# Redesigning a minibinder against a TY-Chap domain protein

The target is a TY-Chap N-terminal domain-containing protein from Actinomycetes.

Target sequence: MTGWDEFAAGLAEELAALPEGAIVKVIQSSSTSEVGPYAQFLQTADRVWAELVSDKWLNSAAQAGAAGNDLIAGAGWQLPDFQHGDNWWIELPWPIRTADYARLATMVVVGLRDALHVPAPTDLVYRAWNENTGNTPLELPALGLSRAG

Starting binder: MKKVRFYDEDLGREVQFVDPEVAELYKKLTKEQKKEVIERMNKAFGSFGQGEDDEEVREYFFKVYDEIQ

Predicted complex (target, then binder):
């Protein structure tokens, strides 16, 4: 069982170790809507690219709403735009420092826990693969999450 | 499958598709149809335009393509 502080630490650790081409999705497993709360990440040769699902994709029961959107923006997420699939986003020039990964993980926790009301990290699952190697799966054990299958 | 990536001036963004056949069908769409296809693909598979299973992505593209006719 992982608390939110432990989840954030594990996420920062796994993101720092991702190979070029890695895609990671962290998804609320208990959502009954077609699209539920999620965050996702892409590691390229020169960027760490993160996104948090915006209200555009969420049914009304799952939306962050005005107060939640203020929290997301205040955490440092950039406003949704078409270039980022109408999601909240941040792109960081890679390489970045350990503290930058910790900040990114905190931003994800604010988004999922505080804005989107995911009740506990145990409600999350992940998918991870490397698009540069034919979508070979990646194992991210430090997340402390079950892999979606 | 051999993924195809290119900048689409109609949408002002880079797009990618699971193979050349899908990419060529996409290129024939109107700007409005392209926007609809990209939105439906993003909803199903996320803004990175990729699912873990390329055959699933391909099948969904054809479903959307047929629906927007």

All structures and changes in binding below are computed predictions, unconfirmed by measurement.

## Helix 2 and the neighboring loops

Round 1 makes F45->Y in binder helix 2, where the backbone hydrogen bonds to target K25. The change is predicted to help binding, and the variant becomes the incumbent, the design on which further substitutions are made. Y45 keeps the same backbone bond and its hydroxyl gains no target partner, so the contacts do not explain the improvement.

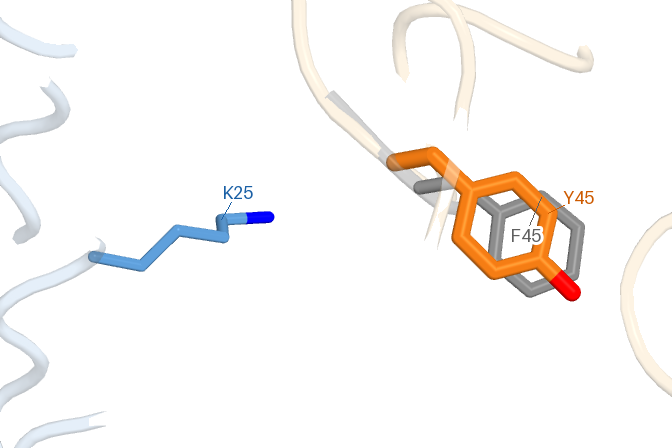
F45->Y beside target K25, with the old side chain gray, the new one orange and the target blue. Dashes in these pictures mark polar contacts in a single prediction; the description keeps to bonds found in a majority of the models.

Round 2 combines E14->Q, N42->Y, K43->Y and S47->Y. Binder E14 has no lasting contact, N42 rests against target G85, K43 forms a salt bridge with target E34, and S47 hydrogen bonds to target E51. Predicted affinity is reduced, and the incumbent stays. Y42 gains hydrogen bonds to target Q40, E51 and N87, but the E34 bridge disappears and binder I38 leaves target F82. Those losses may outweigh what the tyrosines add.

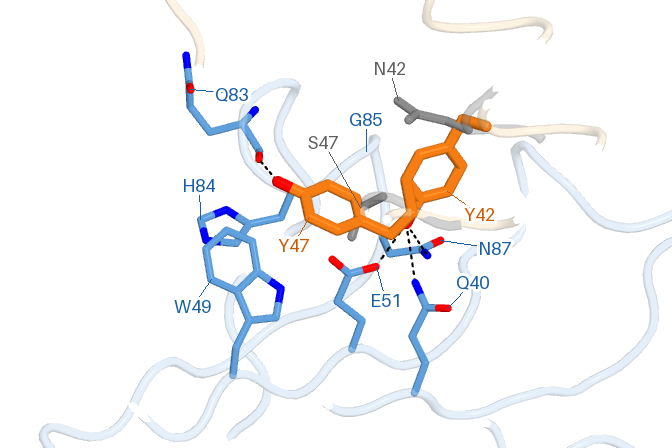
S47->Y and N42->Y among target Q40, W49, E51, Q83 and N87.

Round 3 tries L11->S, E39->K, G51->F and D53->S. Binder L11 lies against target F82, E39 pairs with target K56, and G51 and D53 graze target N135. As a result of these substitutions, modelled affinity decreases sharply. S11 hardly reaches F82, and K39 has no partner. Lost nonpolar contact and a charge reversal beside a lysine are both plausible causes.

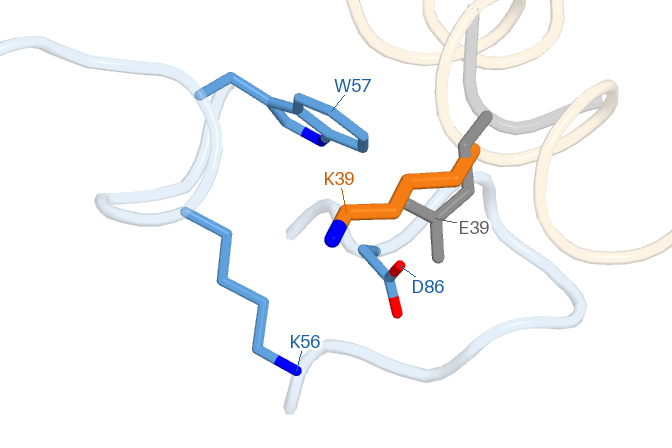
E39->K near target K56, W57 and D86.

Round 4 makes L11->T, N42->Q, Y45->F and E52->P. The first three positions touch target F82, G85 and K25, respectively, while E52 bridges to target R127 and R147 and bonds through its backbone to target N135. Computed binding drops. P52 retains only packing against target W129, as proline offers neither a charge nor a backbone NH. Undoing round 1 may also contribute.

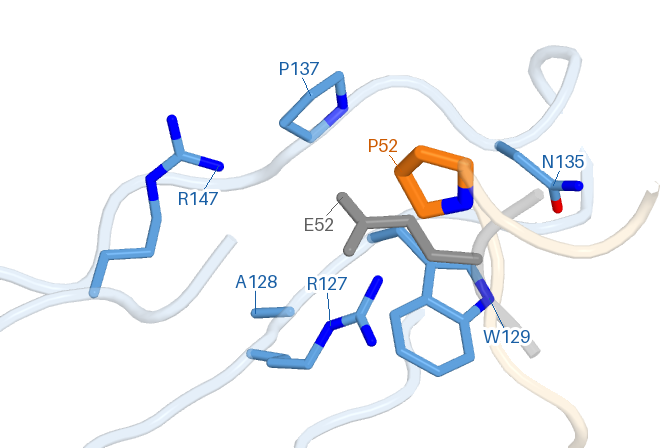
E52->P beside target R127, W129, N135 and R147.

## Helix 3, strand 2 and the central contacts

Round 5 makes I68->V in helix 3, at a residue with no lasting target contact. The substitution is predicted to spare affinity, and the incumbent is kept. V68 does not engage the target either, which probably explains why trimming it matters little.

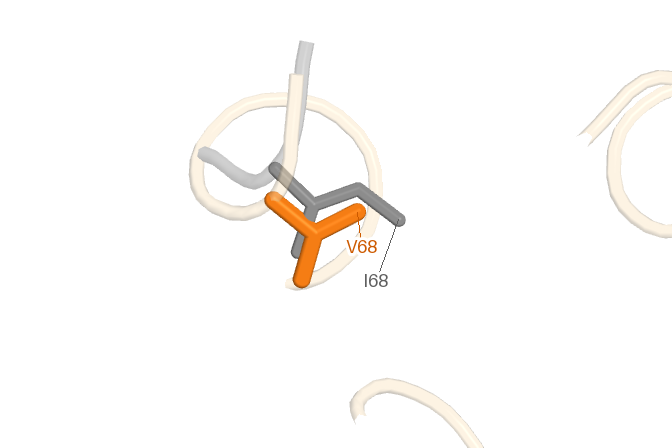
I68->V, with no target residue near enough to draw.

Round 6 combines L11->T, E14->R, F48->I and Q50->I. Binder F48 nestles among target I23, Q40, F41, L42 and W49. L11 touches target F82, Q50 hydrogen bonds to target E131, and E14 is unengaged. The model estimates that binding is greatly diminished. It finds no reliable placement for the binder, so the loss cannot be traced to particular contacts.

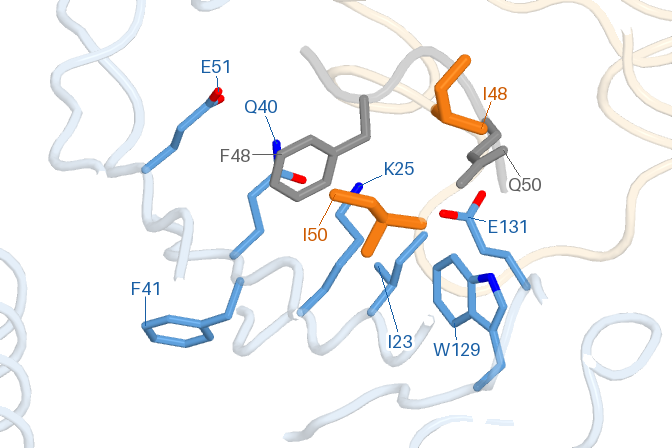
Q50->I and F48->I laid onto the incumbent's pose, near target I23, Q40, F41 and E131.

Round 7 tries E39->Y, K43->F, G46->M and E52->F. The three charged residues form salt bridges with target K56, E34 and the R127/R147 pair, respectively, while G46 brushes target K25. The change is predicted to be about neutral for binding and is not adopted. The binder sits differently: F43 takes the patch that F48 occupied, and F52 moves to target W57, F82 and G85. New aromatic packing may offset the lost bridges, but this says little about the original pose.

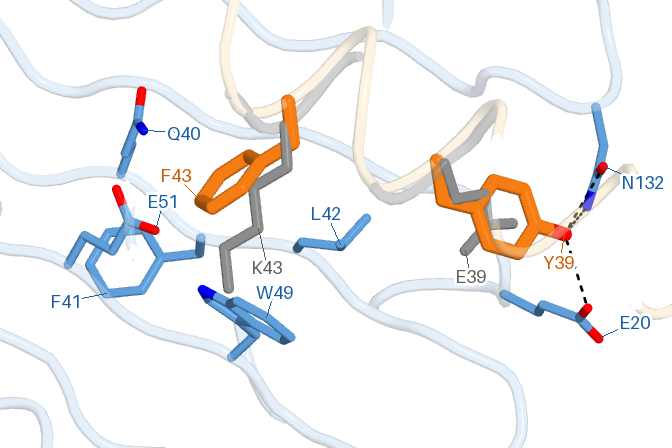
E39->Y and K43->F near target E20, L42, W49 and N132, with the old binder laid onto the new pose.

Round 8 makes Q16->K, F17->L, N42->V and Q50->L. Binder Q16 just reaches target E131, F17 has no stable partner, N42 touches target G85, and Q50 contacts target I23 and E131. Predicted affinity is improved, and all four substitutions enter the incumbent. K16 forms a salt bridge with E131 and V42 adds packing against target W57, while L50 gives up the glutamine's contacts. The charge pair and nonpolar packing are likely contributors, though neither is tested alone.

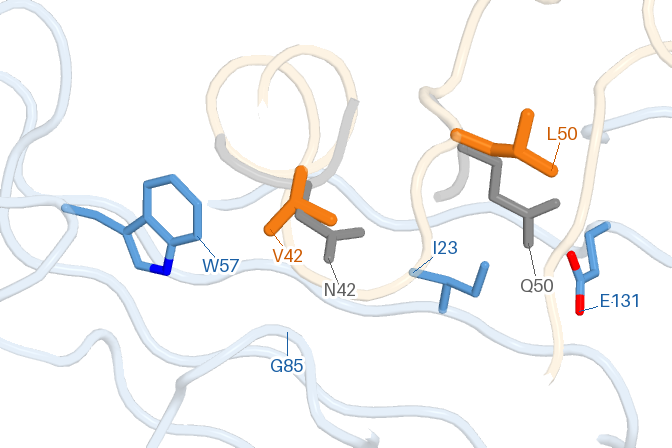
Q50->L and N42->V with target I23, W57, G85 and E131.

## The loop between helices 2 and 3, and its surroundings

Round 9 makes F48->V, at the residue lying against target I23, Q40, F41, L42 and W49. Computed affinity holds, and the incumbent retains F48. V48 touches target Q40, W49 and E51, and binder S47 gains a hydrogen bond to the backbone of target H84. The patch apparently accepts a smaller nonpolar side chain, perhaps helped by adjustment of the loop.

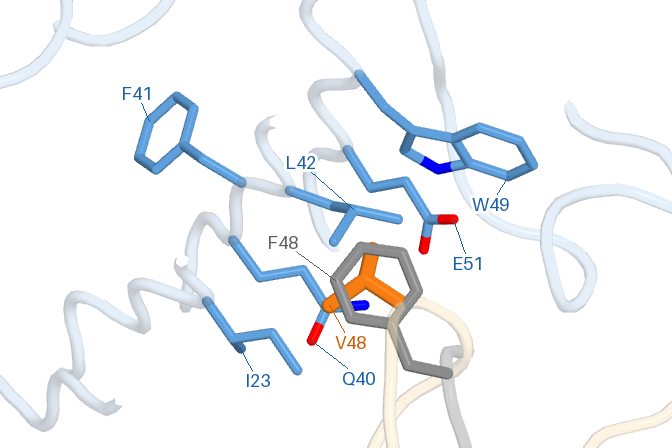
F48->V among target I23, Q40, F41, L42, W49 and E51.

Round 10 combines K16->E, Y45->F, E52->Y and D53->L. Binder K16 pairs with target E131, and E52 with target R127 and R147. The Y45 backbone bonds to target K25, and D53 skims target N135. Predicted binding drops steeply, and no dependable complex emerges. A likely reason is that both charge pairings go at once, with an acid now placed where it could repel E131.

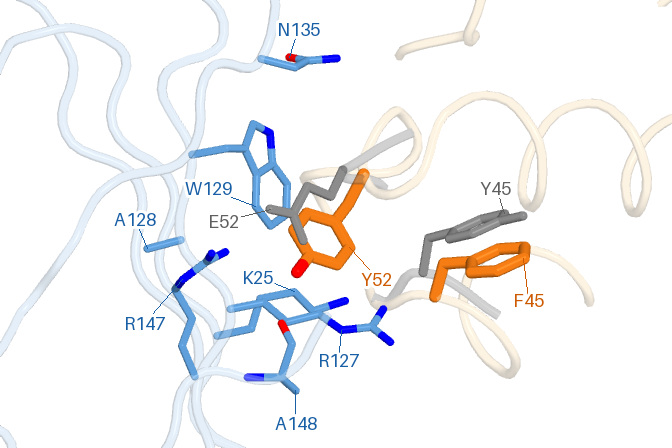
E52->Y and Y45->F with target K25, R127, W129 and R147.

Round 11 tries K3->H, G12->Q, K16->Y and E52->V. Binder K3 hydrogen bonds to target N135 and the G12 backbone to target Q83, while K16 and E52 hold their salt bridges. The substitutions severely compromise modelled affinity. H3 preserves the N135 bond, but Q12 loses the Q83 bond, and uncharged Y16 and V52 cannot form bridges. V52 still packs against target R127 and W129, suggesting that packing does not make up for the lost polar contacts.

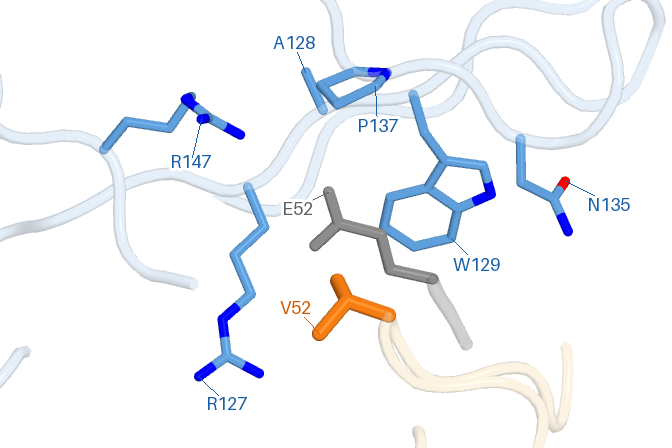
E52->V beside target R127, W129, N135 and R147.

Round 12 makes V42->I, K43->F, L50->P and G51->Y. Binder V42 touches target W57 and G85, K43 pairs with target E34, and L50 and G51 graze target W129. The model estimates that binding is diminished. I42 keeps the same partners and Y51 gains a backbone bond to target N135, but F43 merely leans against E34. The missing salt bridge may be responsible, as may a proline constraining the loop.

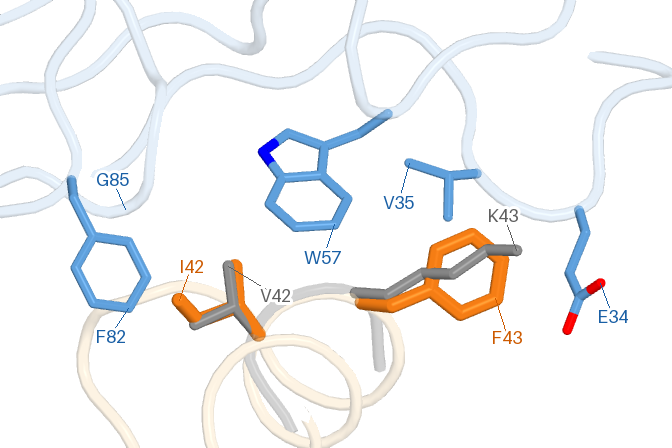
K43->F and V42->I near target E34, V35, W57 and G85.

Round 13 combines V42->M, F48->S, L50->I and D54->Q. Binder V42 meets target W57, F48 covers the patch around target W49, L50 brushes target W129, and D54 hydrogen bonds to target N135. The change is predicted to hurt binding badly, and the binder's position becomes uncertain. Small, polar serine is probably a poor match for the largely nonpolar patch, although the other substitutions may share the blame.

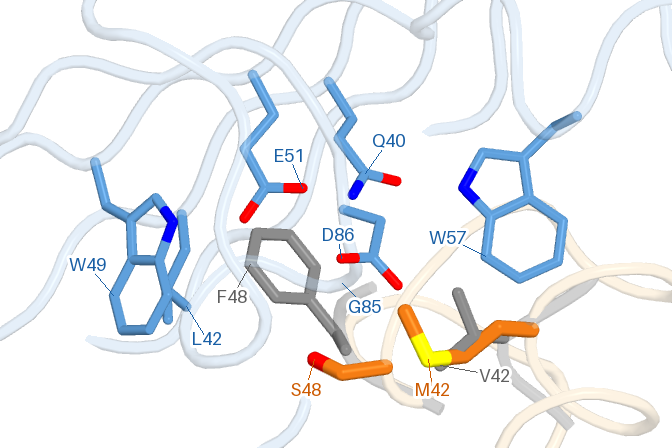
F48->S and V42->M laid onto the incumbent's pose, near target L42, W49, W57 and G85.

Round 14 tries L11->H, R13->S, F48->Y and E52->F. Binder L11 and R13 both lie against target F82, with R13 also bonding to its backbone. F48 occupies the nonpolar patch, and E52 pairs with the target arginines. Predicted affinity is greatly reduced, with no trustworthy pose to inspect. Disturbing three separate contact sites together may leave too little to locate the binder.

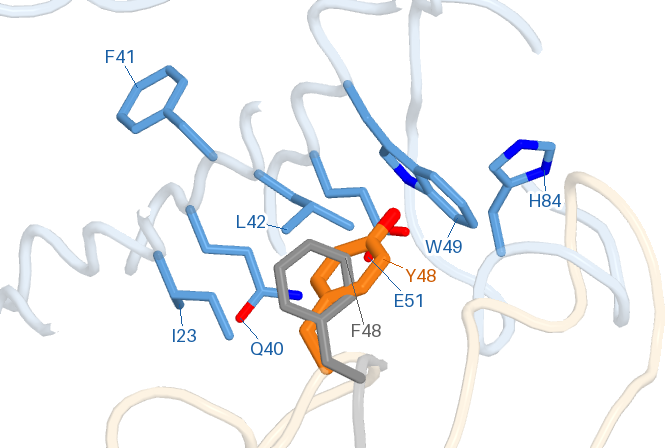
F48->Y laid onto the incumbent's pose, among target I23, Q40, L42, W49 and H84.

Round 15 makes L11->K, K16->R, F48->L and E52->M, at residues whose target partners include F82, E131, W49 and R147, respectively. As a result, computed affinity decreases sharply, and the model cannot settle on a complex. R16 preserves charge and L48 stays nonpolar, so suspicion falls more on the charge added at binder position 11 and removed at 52. Even conservative replacements alter shape, however, and cannot be excluded.

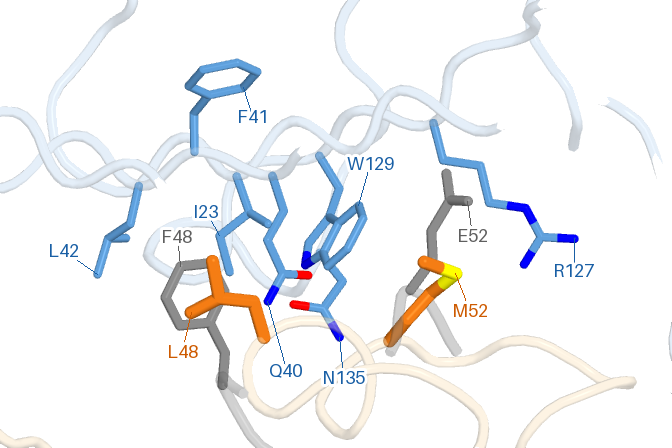
F48->L and E52->M with target I23, F41, L42, R127 and W129.

Round 16 combines E39->Q, S47->E, F48->N and G51->M. Binder E39 rests against target W57, S47 hydrogen bonds to target Q40 and E51, F48 fills its patch, and G51 skims target W129. Expected binding drops steeply, and no placement is convincing. Plausibly, E47 repels target E51 while N48 brings a polar amide onto a nonpolar surface.

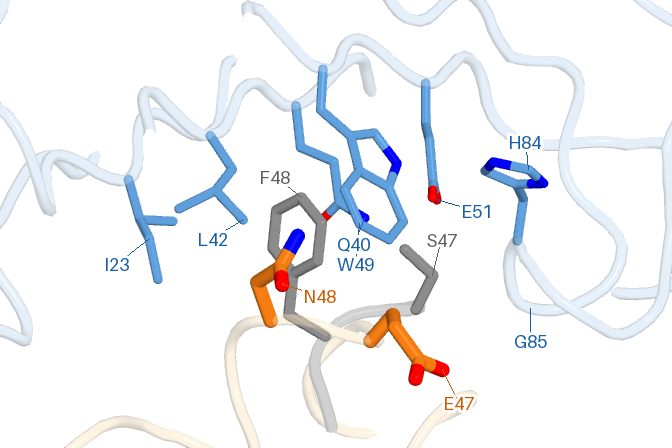
F48->N and S47->E laid onto the incumbent's pose, near target I23, Q40, W49 and E51.

## The rim around target N135

Round 17 tries D10->E, P20->E, T30->S and D53->N. The first three residues have no lasting target contact, and D53 only brushes target N135. The substitutions boost predicted affinity, and the variant becomes the incumbent. The new residues engage the target no more than the old, although binder I38 regains contact with target F82. The effect may be indirect, as the contacts offer no clear explanation.

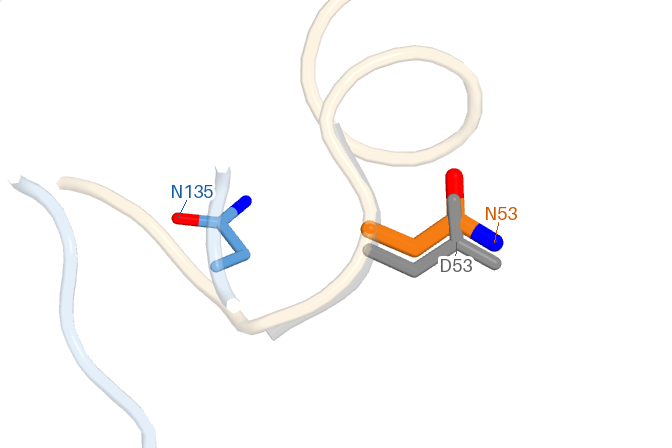
D53->N beside target N135.

Round 18 makes K3->L, K16->E, E20->S and E52->V. Binder K3 bonds to target N135, K16 pairs with target E131, E52 pairs with target R147, and E20 has no partner. The model estimates that binding is greatly diminished, and the incumbent stands. The hydrogen bond and both bridges vanish, and E16 sits near the like-charged E131. Lost attraction and added repulsion probably act together.

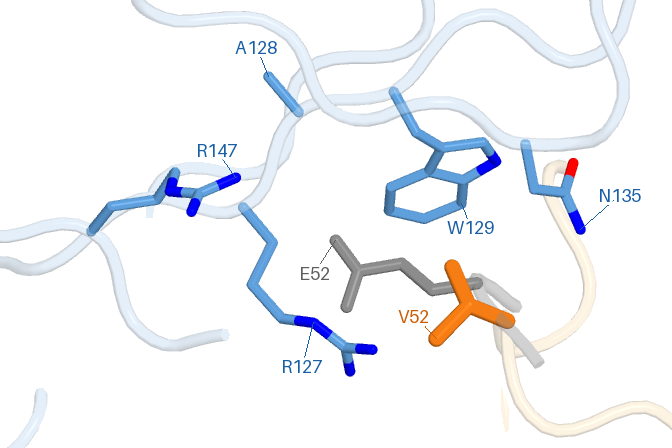
E52->V with target R127, A128, W129, N135 and R147.

## The whole interface

The best design is the incumbent from round 17, predicted to bind far better than the start. It carries F45->Y from round 1; Q16->K, F17->L, N42->V and Q50->L from round 8; and D10->E, P20->E, T30->S and D53->N from round 17.

Final binder: MKKVRFYDEELGREVKLVDEEVAELYKKLSKEQKKEVIERMVKAYGSFGLGENDEEVREYFFKVYDEIQ

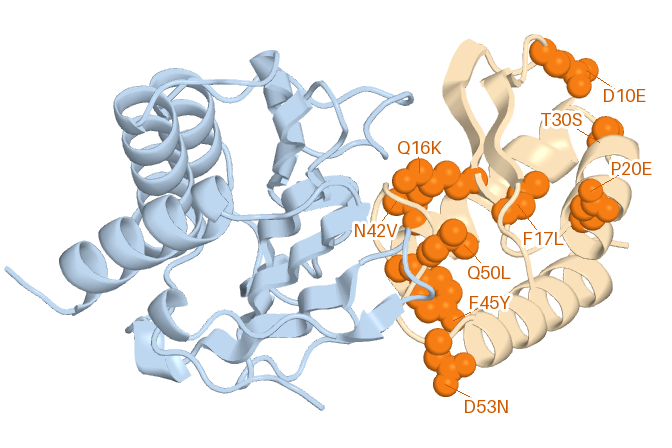
The final complex, with the target pale blue, the binder pale orange and side chains that differ from the start as orange spheres.

The predictions favor a nonpolar center. Binder position 48 covers the patch formed by target I23, F41, L42 and W49, with phenylalanine or, about equally well, valine. Beside it, a small hydroxyl at 47 bonds to target Q40 and E51. Binder L11, R13 and I38 gather around target F82, and valine at 42 meets target W57. Tyrosine is preferred to phenylalanine at 45, for reasons that remain unclear.

Around this center, the predictions favor complementary charges: positive at binder positions 5 and 16 for target E131 and at 43 for target E34, and negative at 39 for target K56 and at 52 for target R147. Binder K3 and D54 supply hydrogen bonds to target N135. The predictions disfavor designs that reverse the charge at 16 or 39, put polar residues at 11 or 48, or remove the charge at 43 or 52 without a compensating new pose. These cautions all come from combined substitutions, so the cost of each alone remains an inference.